# Mutations in a minibinder against an Agrobacterium DUF4145 domain-containing protein

The chosen site on this Agrobacterium DUF4145 domain-containing protein posed a problem of mixed chemistry. Its largely helical surface placed aromatic and aliphatic side chains among charged groups and small glycine and alanine residues, so a binder had to cover nonpolar patches while accommodating their polar neighbours. Every structure and outcome described here came from computation, not from an assay.

Target sequence: MTAVAHNQYLGRSAEKVFPSPKTAHEDIPDVARNFLQQAFNVLHAPDAAAVMAGSAVDAMLKSKQYTEGSLYTRIDQALADGILTQGMAEWAHSVRLGSNRPRHSDAENPHVTPDEAKQSVEFAEALGNFLFVLTARIERGIAAAQPTG

Starting binder, 83 residues: DSFAYRVAKRMVAAEEKEAYEGYYEKLEGMRAAKKAELAAVPKSKKNKKRRKKLRNQIEILETLMDNAKDDIEDEEEAIAALQ

The predicted pose of the binder on its target:
């Protein structure tokens, strides 16, 4: 038996003054979902959030069986296979490049701005929704509409 | 909000809208088939359970279609907001 505790006072007060981070959708595969959740949790630290967003995109492609080669190569392969559209692939490359900047300590542009980090995290979320959440909702709807034998 | 960001986000929303539209069309076909099946089953005491089951399946399909329509409208609003 599982007990669920509900205490609205503390949670609601904190959300009004300091909005809590978003929750990554449960239909996103575990490894990718964990990276996306970490990205949501650390938006106040843009470099860290950008690295987590890039890691989430990488894990999403691995979950779609794109496991061979660099992230650069795997994005291009997913585009060639029609898993990503041209626009998605371009944005995925932008997220990949943004995640590299903090890890390489680029002297001229070493830090990701808050807006750049937010955009990378939003893209990682949008990609996860498109690849996994939308597909799962449609599959469940079709299954619910069909008679069982 | 850079121009490139808005363009990419709008493209993702357009792909999601297209997916929901295909889903809606599939549900429409399934609903039409169930309605035709129901119309072919005579109203009689022996058919009461079967007709009830078909009506329930049609209600489920109609609910899923309404939800899909709401999702399509949400994507249309998102696309319009990003232009």

Each mutant was compared with the parent sequence, meaning the best design up to that point. All mutations were in the binder, which met the target through two helices.

## Tyr5Leu and Leu61Ile

Together, Tyr5Leu and Leu61Ile seemed to help predicted binding greatly. In the first helix, Tyr5 had touched target Gln119 and hydrogen-bonded to Glu122; leucine gave up that bond but added contact with Trp91. In the second helix, Ile61 lay against target Ala145, as leucine had. Nonpolar contact with the tryptophan was a plausible benefit, although neither mutation was tested alone. Both were carried forward.

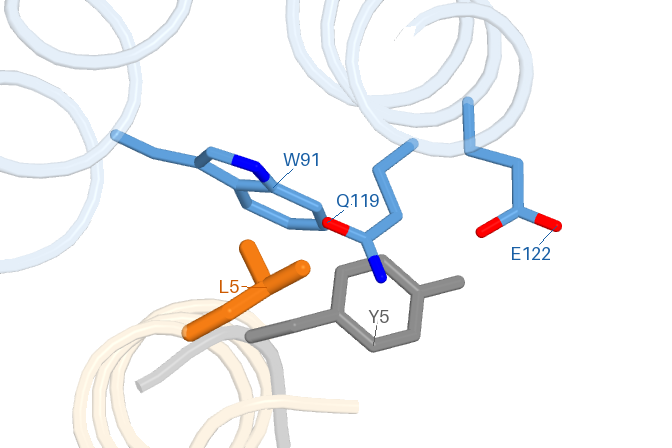
Tyr5Leu beside target Trp91, Gln119 and Glu122, with the old side chain gray, the new one orange and target residues blue. In every panel, a dashed line is a polar contact in that particular model; a bond that most other predictions lack is treated as absent in the text.

## Glu16Trp and Met30Ile

The Glu16Trp/Met30Ile mutant was predicted to bind about as well as its parent. In the first helix, Trp16 kept the glutamate's contacts with target Phe130 and Leu134 and reached Asn129, while Ile30 retained Ala145 and Gln146. The extra aromatic surface brought no evident net gain, and the parent stood.

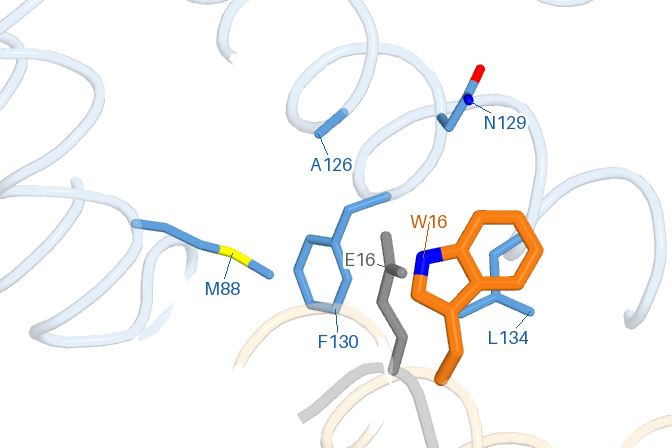
Glu16Trp with target Asn129, Phe130 and Leu134.

## Met30Tyr

The modelled complex suggested that Met30Tyr tightened binding. Tyrosine touched the same target residues as methionine, Ala145 and Gln146, while binder Met11 lost contact with Gly87. A rigid ring may have covered this end of the target helix better, but the contacts did not establish a cause. The mutation was kept.

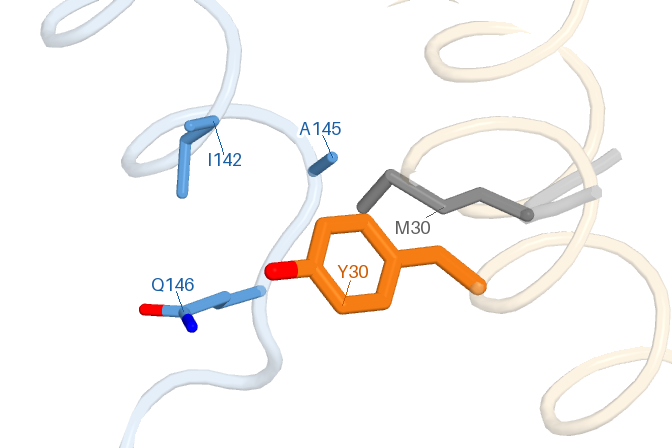
Met30Tyr near target Ile142, Ala145 and Gln146.

## Ala19Ile

With Ala19Ile, predicted affinity stayed about level. The larger side chain, midway along the first helix, added target Phe130 to the existing Leu134 contact, but binder Leu5 lost Trp91. Gains and losses may have cancelled, and the mutation was not adopted.

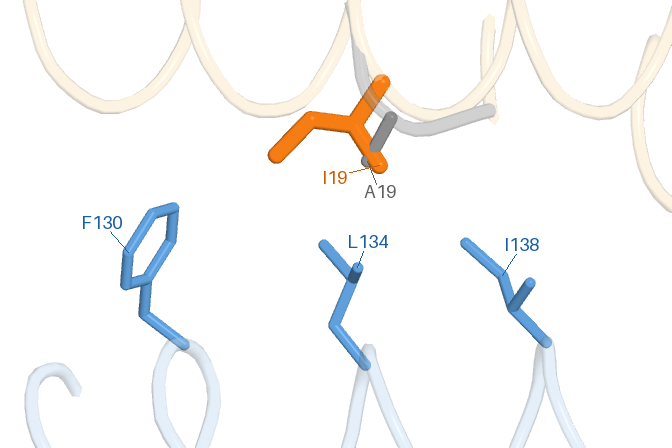
Ala19Ile with target Phe130, Leu134 and Ile138.

## Leu64Trp

Relative to the parent sequence, Leu64Trp greatly weakened the predicted association. Leu64, in the second helix, had rested on target Gly141 and Ala145, whereas the mutant could not be placed reliably. Such small residues let helices approach closely, probably leaving too little room for an indole. Leucine stayed.

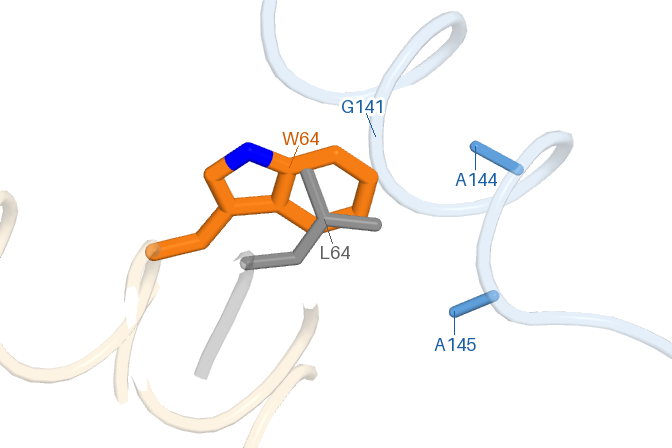
Leu64Trp by target Gly141, Ala144 and Ala145.

## Lys9Ile and Leu64Trp

Upon Lys9Ile and Leu64Trp, the complex was predicted to form far less readily. Lys9 had lain against target Trp91, and again no dependable binding arrangement emerged. Because Leu64Trp alone had done the same, the effect of Lys9Ile could not be judged. Neither was kept.

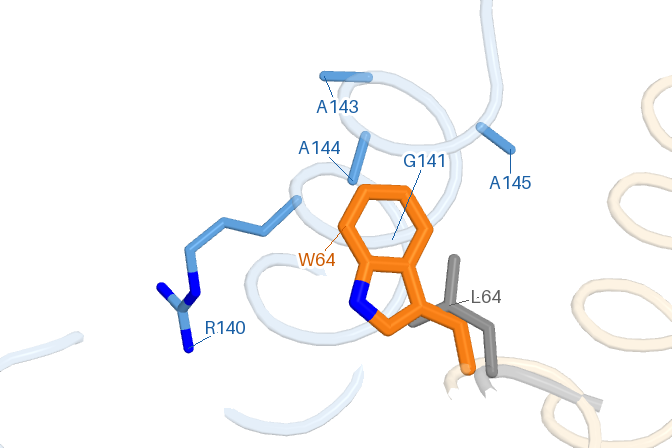
Leu64Trp, overlaid on the earlier design's pose, near target Gly141, Ala144 and Ala145.

## Ala19Ile and Ile60Lys

The combination of Ala19Ile and Ile60Lys appeared to help modelled binding greatly. Ile19 contacted target Phe130 in place of Leu134. In the second helix, Lys60 settled against Ala144, which isoleucine had only grazed, and the distant Leu5 gained target Ser94 and Val95.

Since Ala19Ile alone had been neutral, the gain pointed to Lys60, by itself or in concert with Ile19. Its flexible chain may have covered the alanine while leaving the charge in solvent. This mutant became the parent sequence.

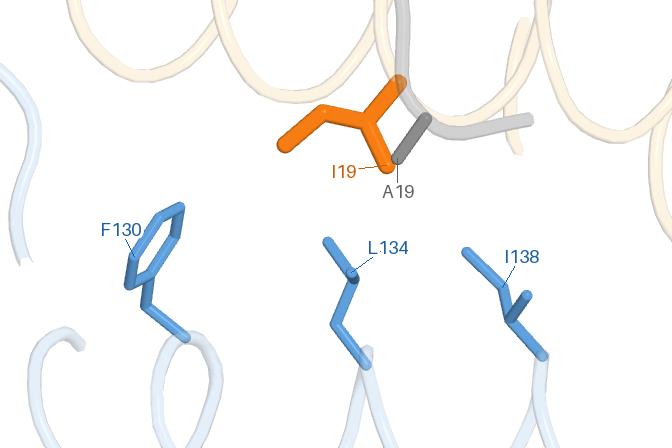
Ala19Ile alongside target Phe130, Leu134 and Ile138.

## Leu64Asn and Asp71Asn

The Leu64Asn/Asp71Asn mutant was a far weaker predicted binder, with no reliable placement, and was dropped. The first mutation put a polar amide where leucine had covered target Gly141 and Ala145; the second removed the charge that paired with Arg137. Either could have been responsible.

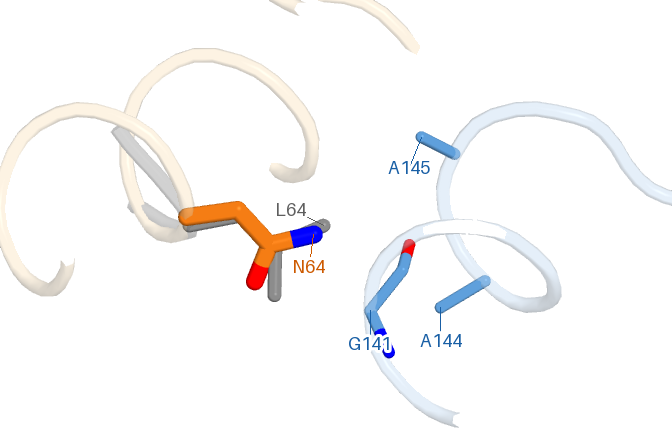
Leu64Asn, superposed on the earlier pose, with target Gly141, Ala144 and Ala145.

## Leu64Ile

Modelling suggested that Leu64Ile left binding essentially unchanged. Isoleucine preserved the contacts with target Gly141 and Ala145 and added Ala144. Set beside the tryptophan and asparagine mutants, this suggested a preference for a medium-sized aliphatic side chain. The parent was retained.

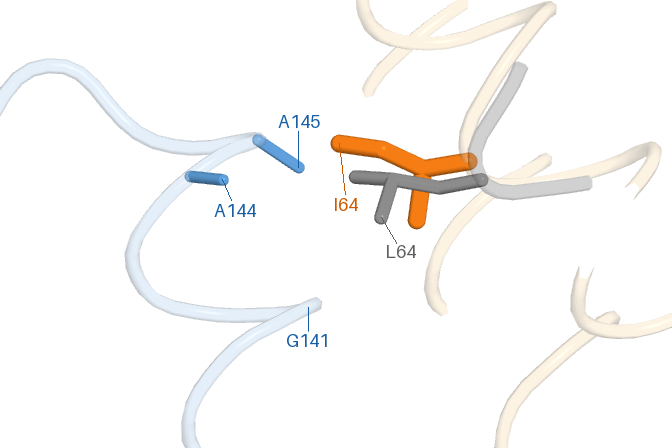
Leu64Ile against target Gly141, Ala144 and Ala145.

## Lys60Val

Predicted affinity fell sharply with Lys60Val. Valine still touched target Ala144, but the binder shifted, and Leu5 lost Trp91 and Ser94. Valine and the original isoleucine both branch near the backbone, so a longer, unbranched chain may have seated the binder better. Lysine remained.

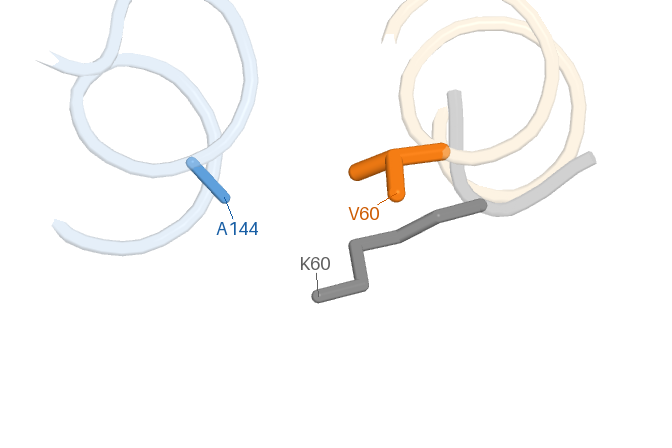
Lys60Val next to target Ala144.

## Lys26Arg and Tyr30Ile

Lys26Arg with Tyr30Ile did not appreciably alter the computed association. In the first helix, Arg26 made fuller contact with target Ile142 than lysine had. Ile30 kept Ala145 and Gln146 but lacked the hydrogen bond that Tyr30 made to Gln146 in this parent. The changes may have offset each other, and neither was adopted.

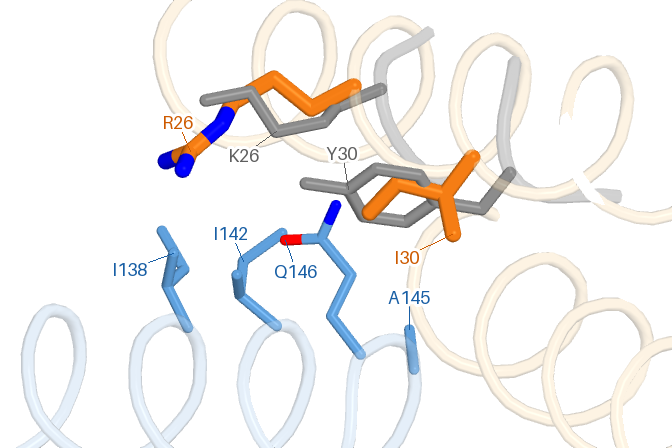
Tyr30Ile and Lys26Arg with target Ile142, Ala145 and Gln146.

## Ala8Gln and Tyr20Glu

After Ala8Gln and Tyr20Glu, the complex was expected to form much less readily. In the first helix, Ala8 had fitted against target Glu90 and Trp91, and Tyr20 against Leu134 and Ile138. The binder moved to a different orientation, where neither new residue held a consistent contact. Crowding at position 8 or charge beside the nonpolar patch could have explained this. Both were discarded.

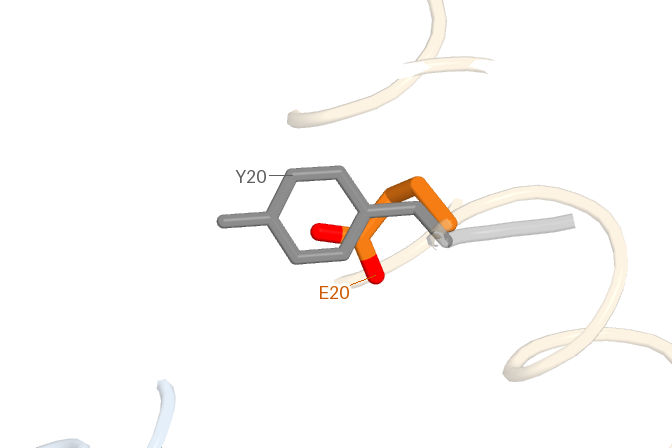
Tyr20Glu, with the old binder laid onto the new pose and no target residue close enough to draw.

## Met11Ser and Ile19Val

Met11Ser and Ile19Val together seemed to hurt predicted binding badly. Met11, in the first helix, had spanned target Gln86, Gly87 and Glu90; serine instead hydrogen-bonded to Thr85. Val19 only brushed Phe130 and Ile138. The new bond apparently could not repay the lost packing, and the pair was rejected.

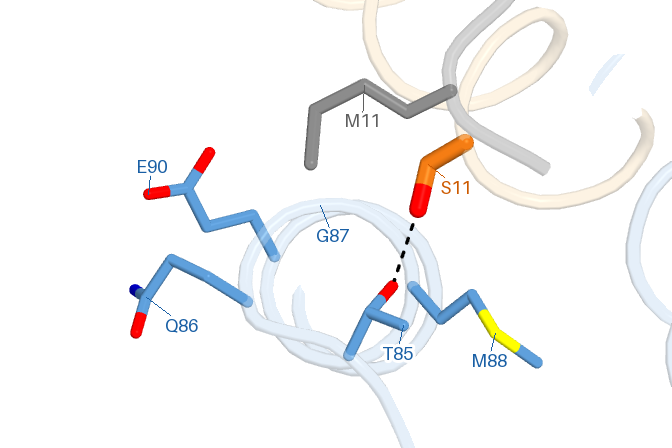
Met11Ser near target Thr85, Gln86, Gly87 and Glu90.

## Tyr23Ile and Leu27Tyr

The Tyr23Ile/Leu27Tyr mutant was predicted to be much the weaker binder, and its position on the target was uncertain. In the first helix, Tyr23 had covered target Ile138, Gly141 and Ile142, whereas Leu27 had scarcely reached Ala145. Losing the broad ring or adding bulk one turn along might have spoiled the fit. The parent stood.

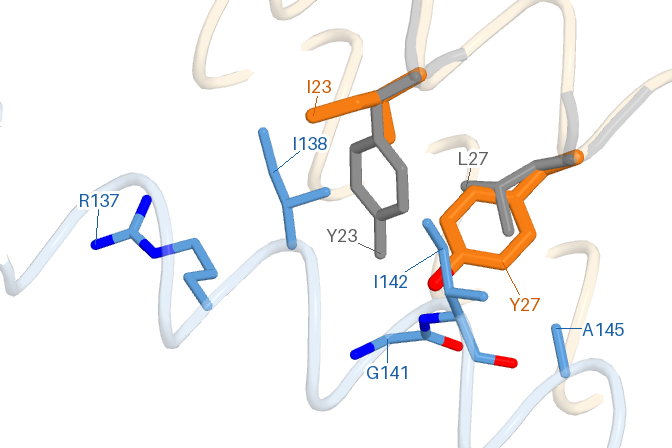
Tyr23Ile and Leu27Tyr, overlaid on the earlier pose, with target Ile138, Gly141, Ile142 and Ala145.

## Ala8Leu and Glu15Gly

The model indicated that Ala8Leu with Glu15Gly loosened binding considerably. Leu8 kept target Trp91 but lost Glu90. Gly15 gave up the glutamate's hydrogen bonds to Thr85 and the Gly87 backbone, and glycine also tends to destabilize helices. The contributions were not separated, and neither mutation was kept.

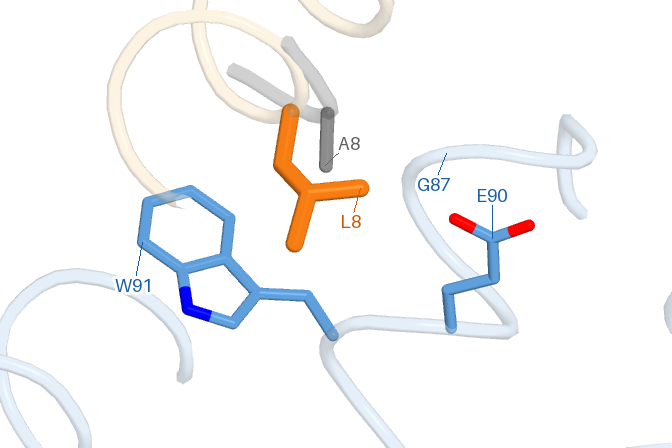
Ala8Leu with target Gly87, Glu90 and Trp91.

## Asp1Thr and Lys26Tyr

Computed affinity dropped steeply with Asp1Thr and Lys26Tyr, which gave no trustworthy complex. The terminal Asp1 had hydrogen-bonded to target Gln119, though close to the like-charged Glu122, and Lys26 had only skimmed Ile142. These modest contacts did not explain so large a loss. The parent was unchanged.

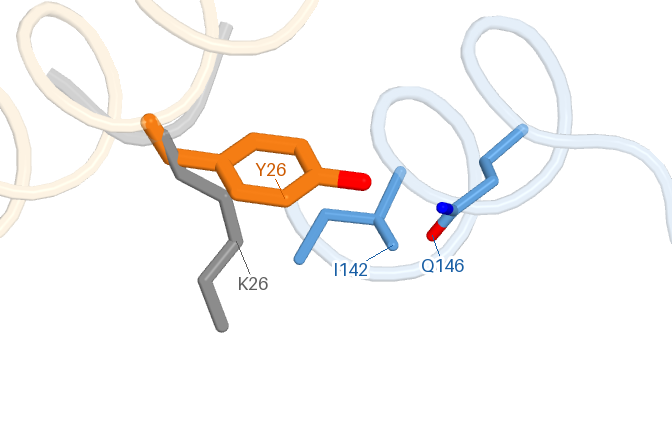
Lys26Tyr, superposed on the earlier pose, near target Ile142 and Gln146.

## Lys9Arg and Tyr20Leu

Compared with the parent sequence, Lys9Arg and Tyr20Leu greatly weakened the modelled association. Arg9 preserved both the contact with target Trp91 and the salt bridge that lysine made to Glu122 in this parent. Leu20 kept Leu134 but lost Ile138, and Leu5 lost Ser94 and Val95. Reduced coverage at position 20 was a plausible cause, though arginine was not excluded. Both were set aside.

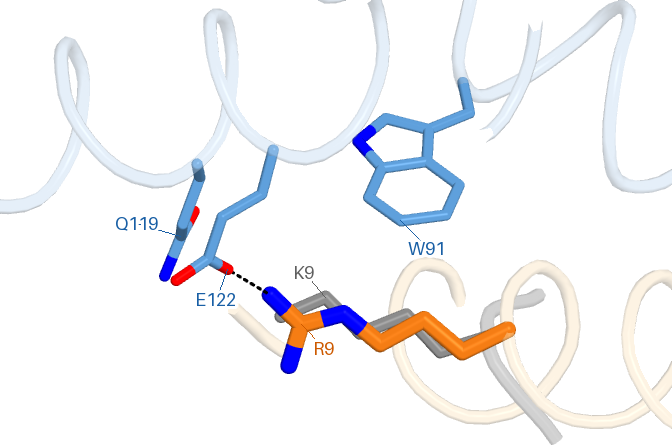
Lys9Arg by target Trp91, Gln119 and Glu122.

## Lys9Tyr

With Lys9Tyr, the predicted complex formed far less readily. Tyrosine still touched target Trp91 but could not form the Glu122 salt bridge, and nearby Leu5 lost Trp91 and Ser94. Both the charge and the slender shape of lysine may have mattered, and it was retained.

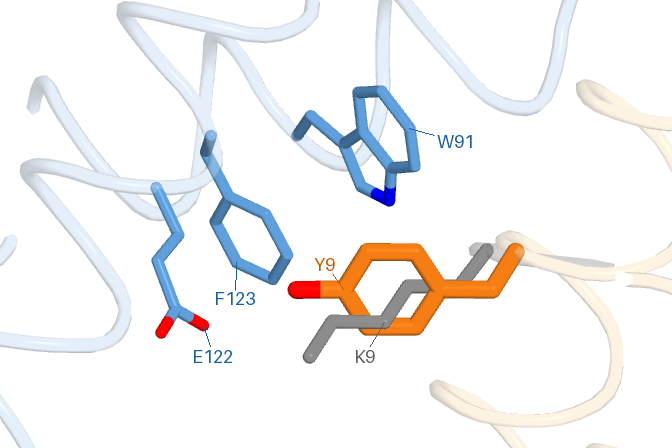
Lys9Tyr with target Trp91, Glu122 and Phe123.

## Lys9Glu and Glu16Arg

Lys9Glu together with Glu16Arg seemed to harm predicted binding severely, leaving no credible docked arrangement. Glu9 would have faced the like charge of target Glu122, while Arg16 replaced a residue lying on Phe130 and Leu134. Repulsion at position 9 was a reasonable but unisolated explanation. Neither mutation was kept.

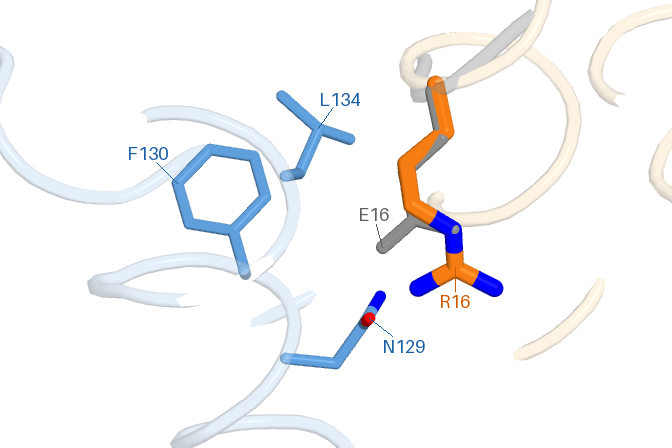
Glu16Arg, overlaid on the earlier pose, near target Asn129, Phe130 and Leu134.

## The final design

The best design overall carried Tyr5Leu, Ala19Ile, Met30Tyr, Ile60Lys and Leu61Ile. Its interface was modelled with confidence, and it was predicted to bind far better than the starting design.

Final sequence: DSFALRVAKRMVAAEEKEIYEGYYEKLEGYRAAKKAELAAVPKSKKNKKRRKKLRNQIEKIETLMDNAKDDIEDEEEAIAALQ

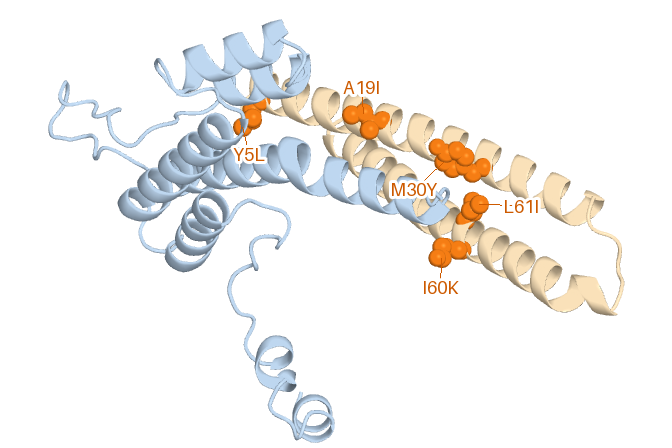
The final complex, with the target pale blue, the binder pale orange and side chains that differ from the start as orange spheres.

## What the target wanted from a binder

Around target Trp91, the predictions favored binder Leu5, a small Ala8 and Lys9, which also paired with Glu122. Further along, the favored design used Met11 for packing and Glu15 for hydrogen bonds near Thr85 and Gly87, and the rings of Tyr20 and Tyr23 to cover Leu134, Ile138 and Ile142. Tyr30 suited Ala145 and Gln146. Evidence for most of these positions came from paired mutations.

On the second helix, the predictions favored flexible lysine at 60, leucine or isoleucine at 64 against target Gly141 and Ala145, and retention of Asp71 opposite Arg137. They disfavored tryptophan at 64, valine at 60 and tyrosine at 9, as well as combinations that enlarged Ala8, made position 9 acidic or removed the rings at 20 or 23.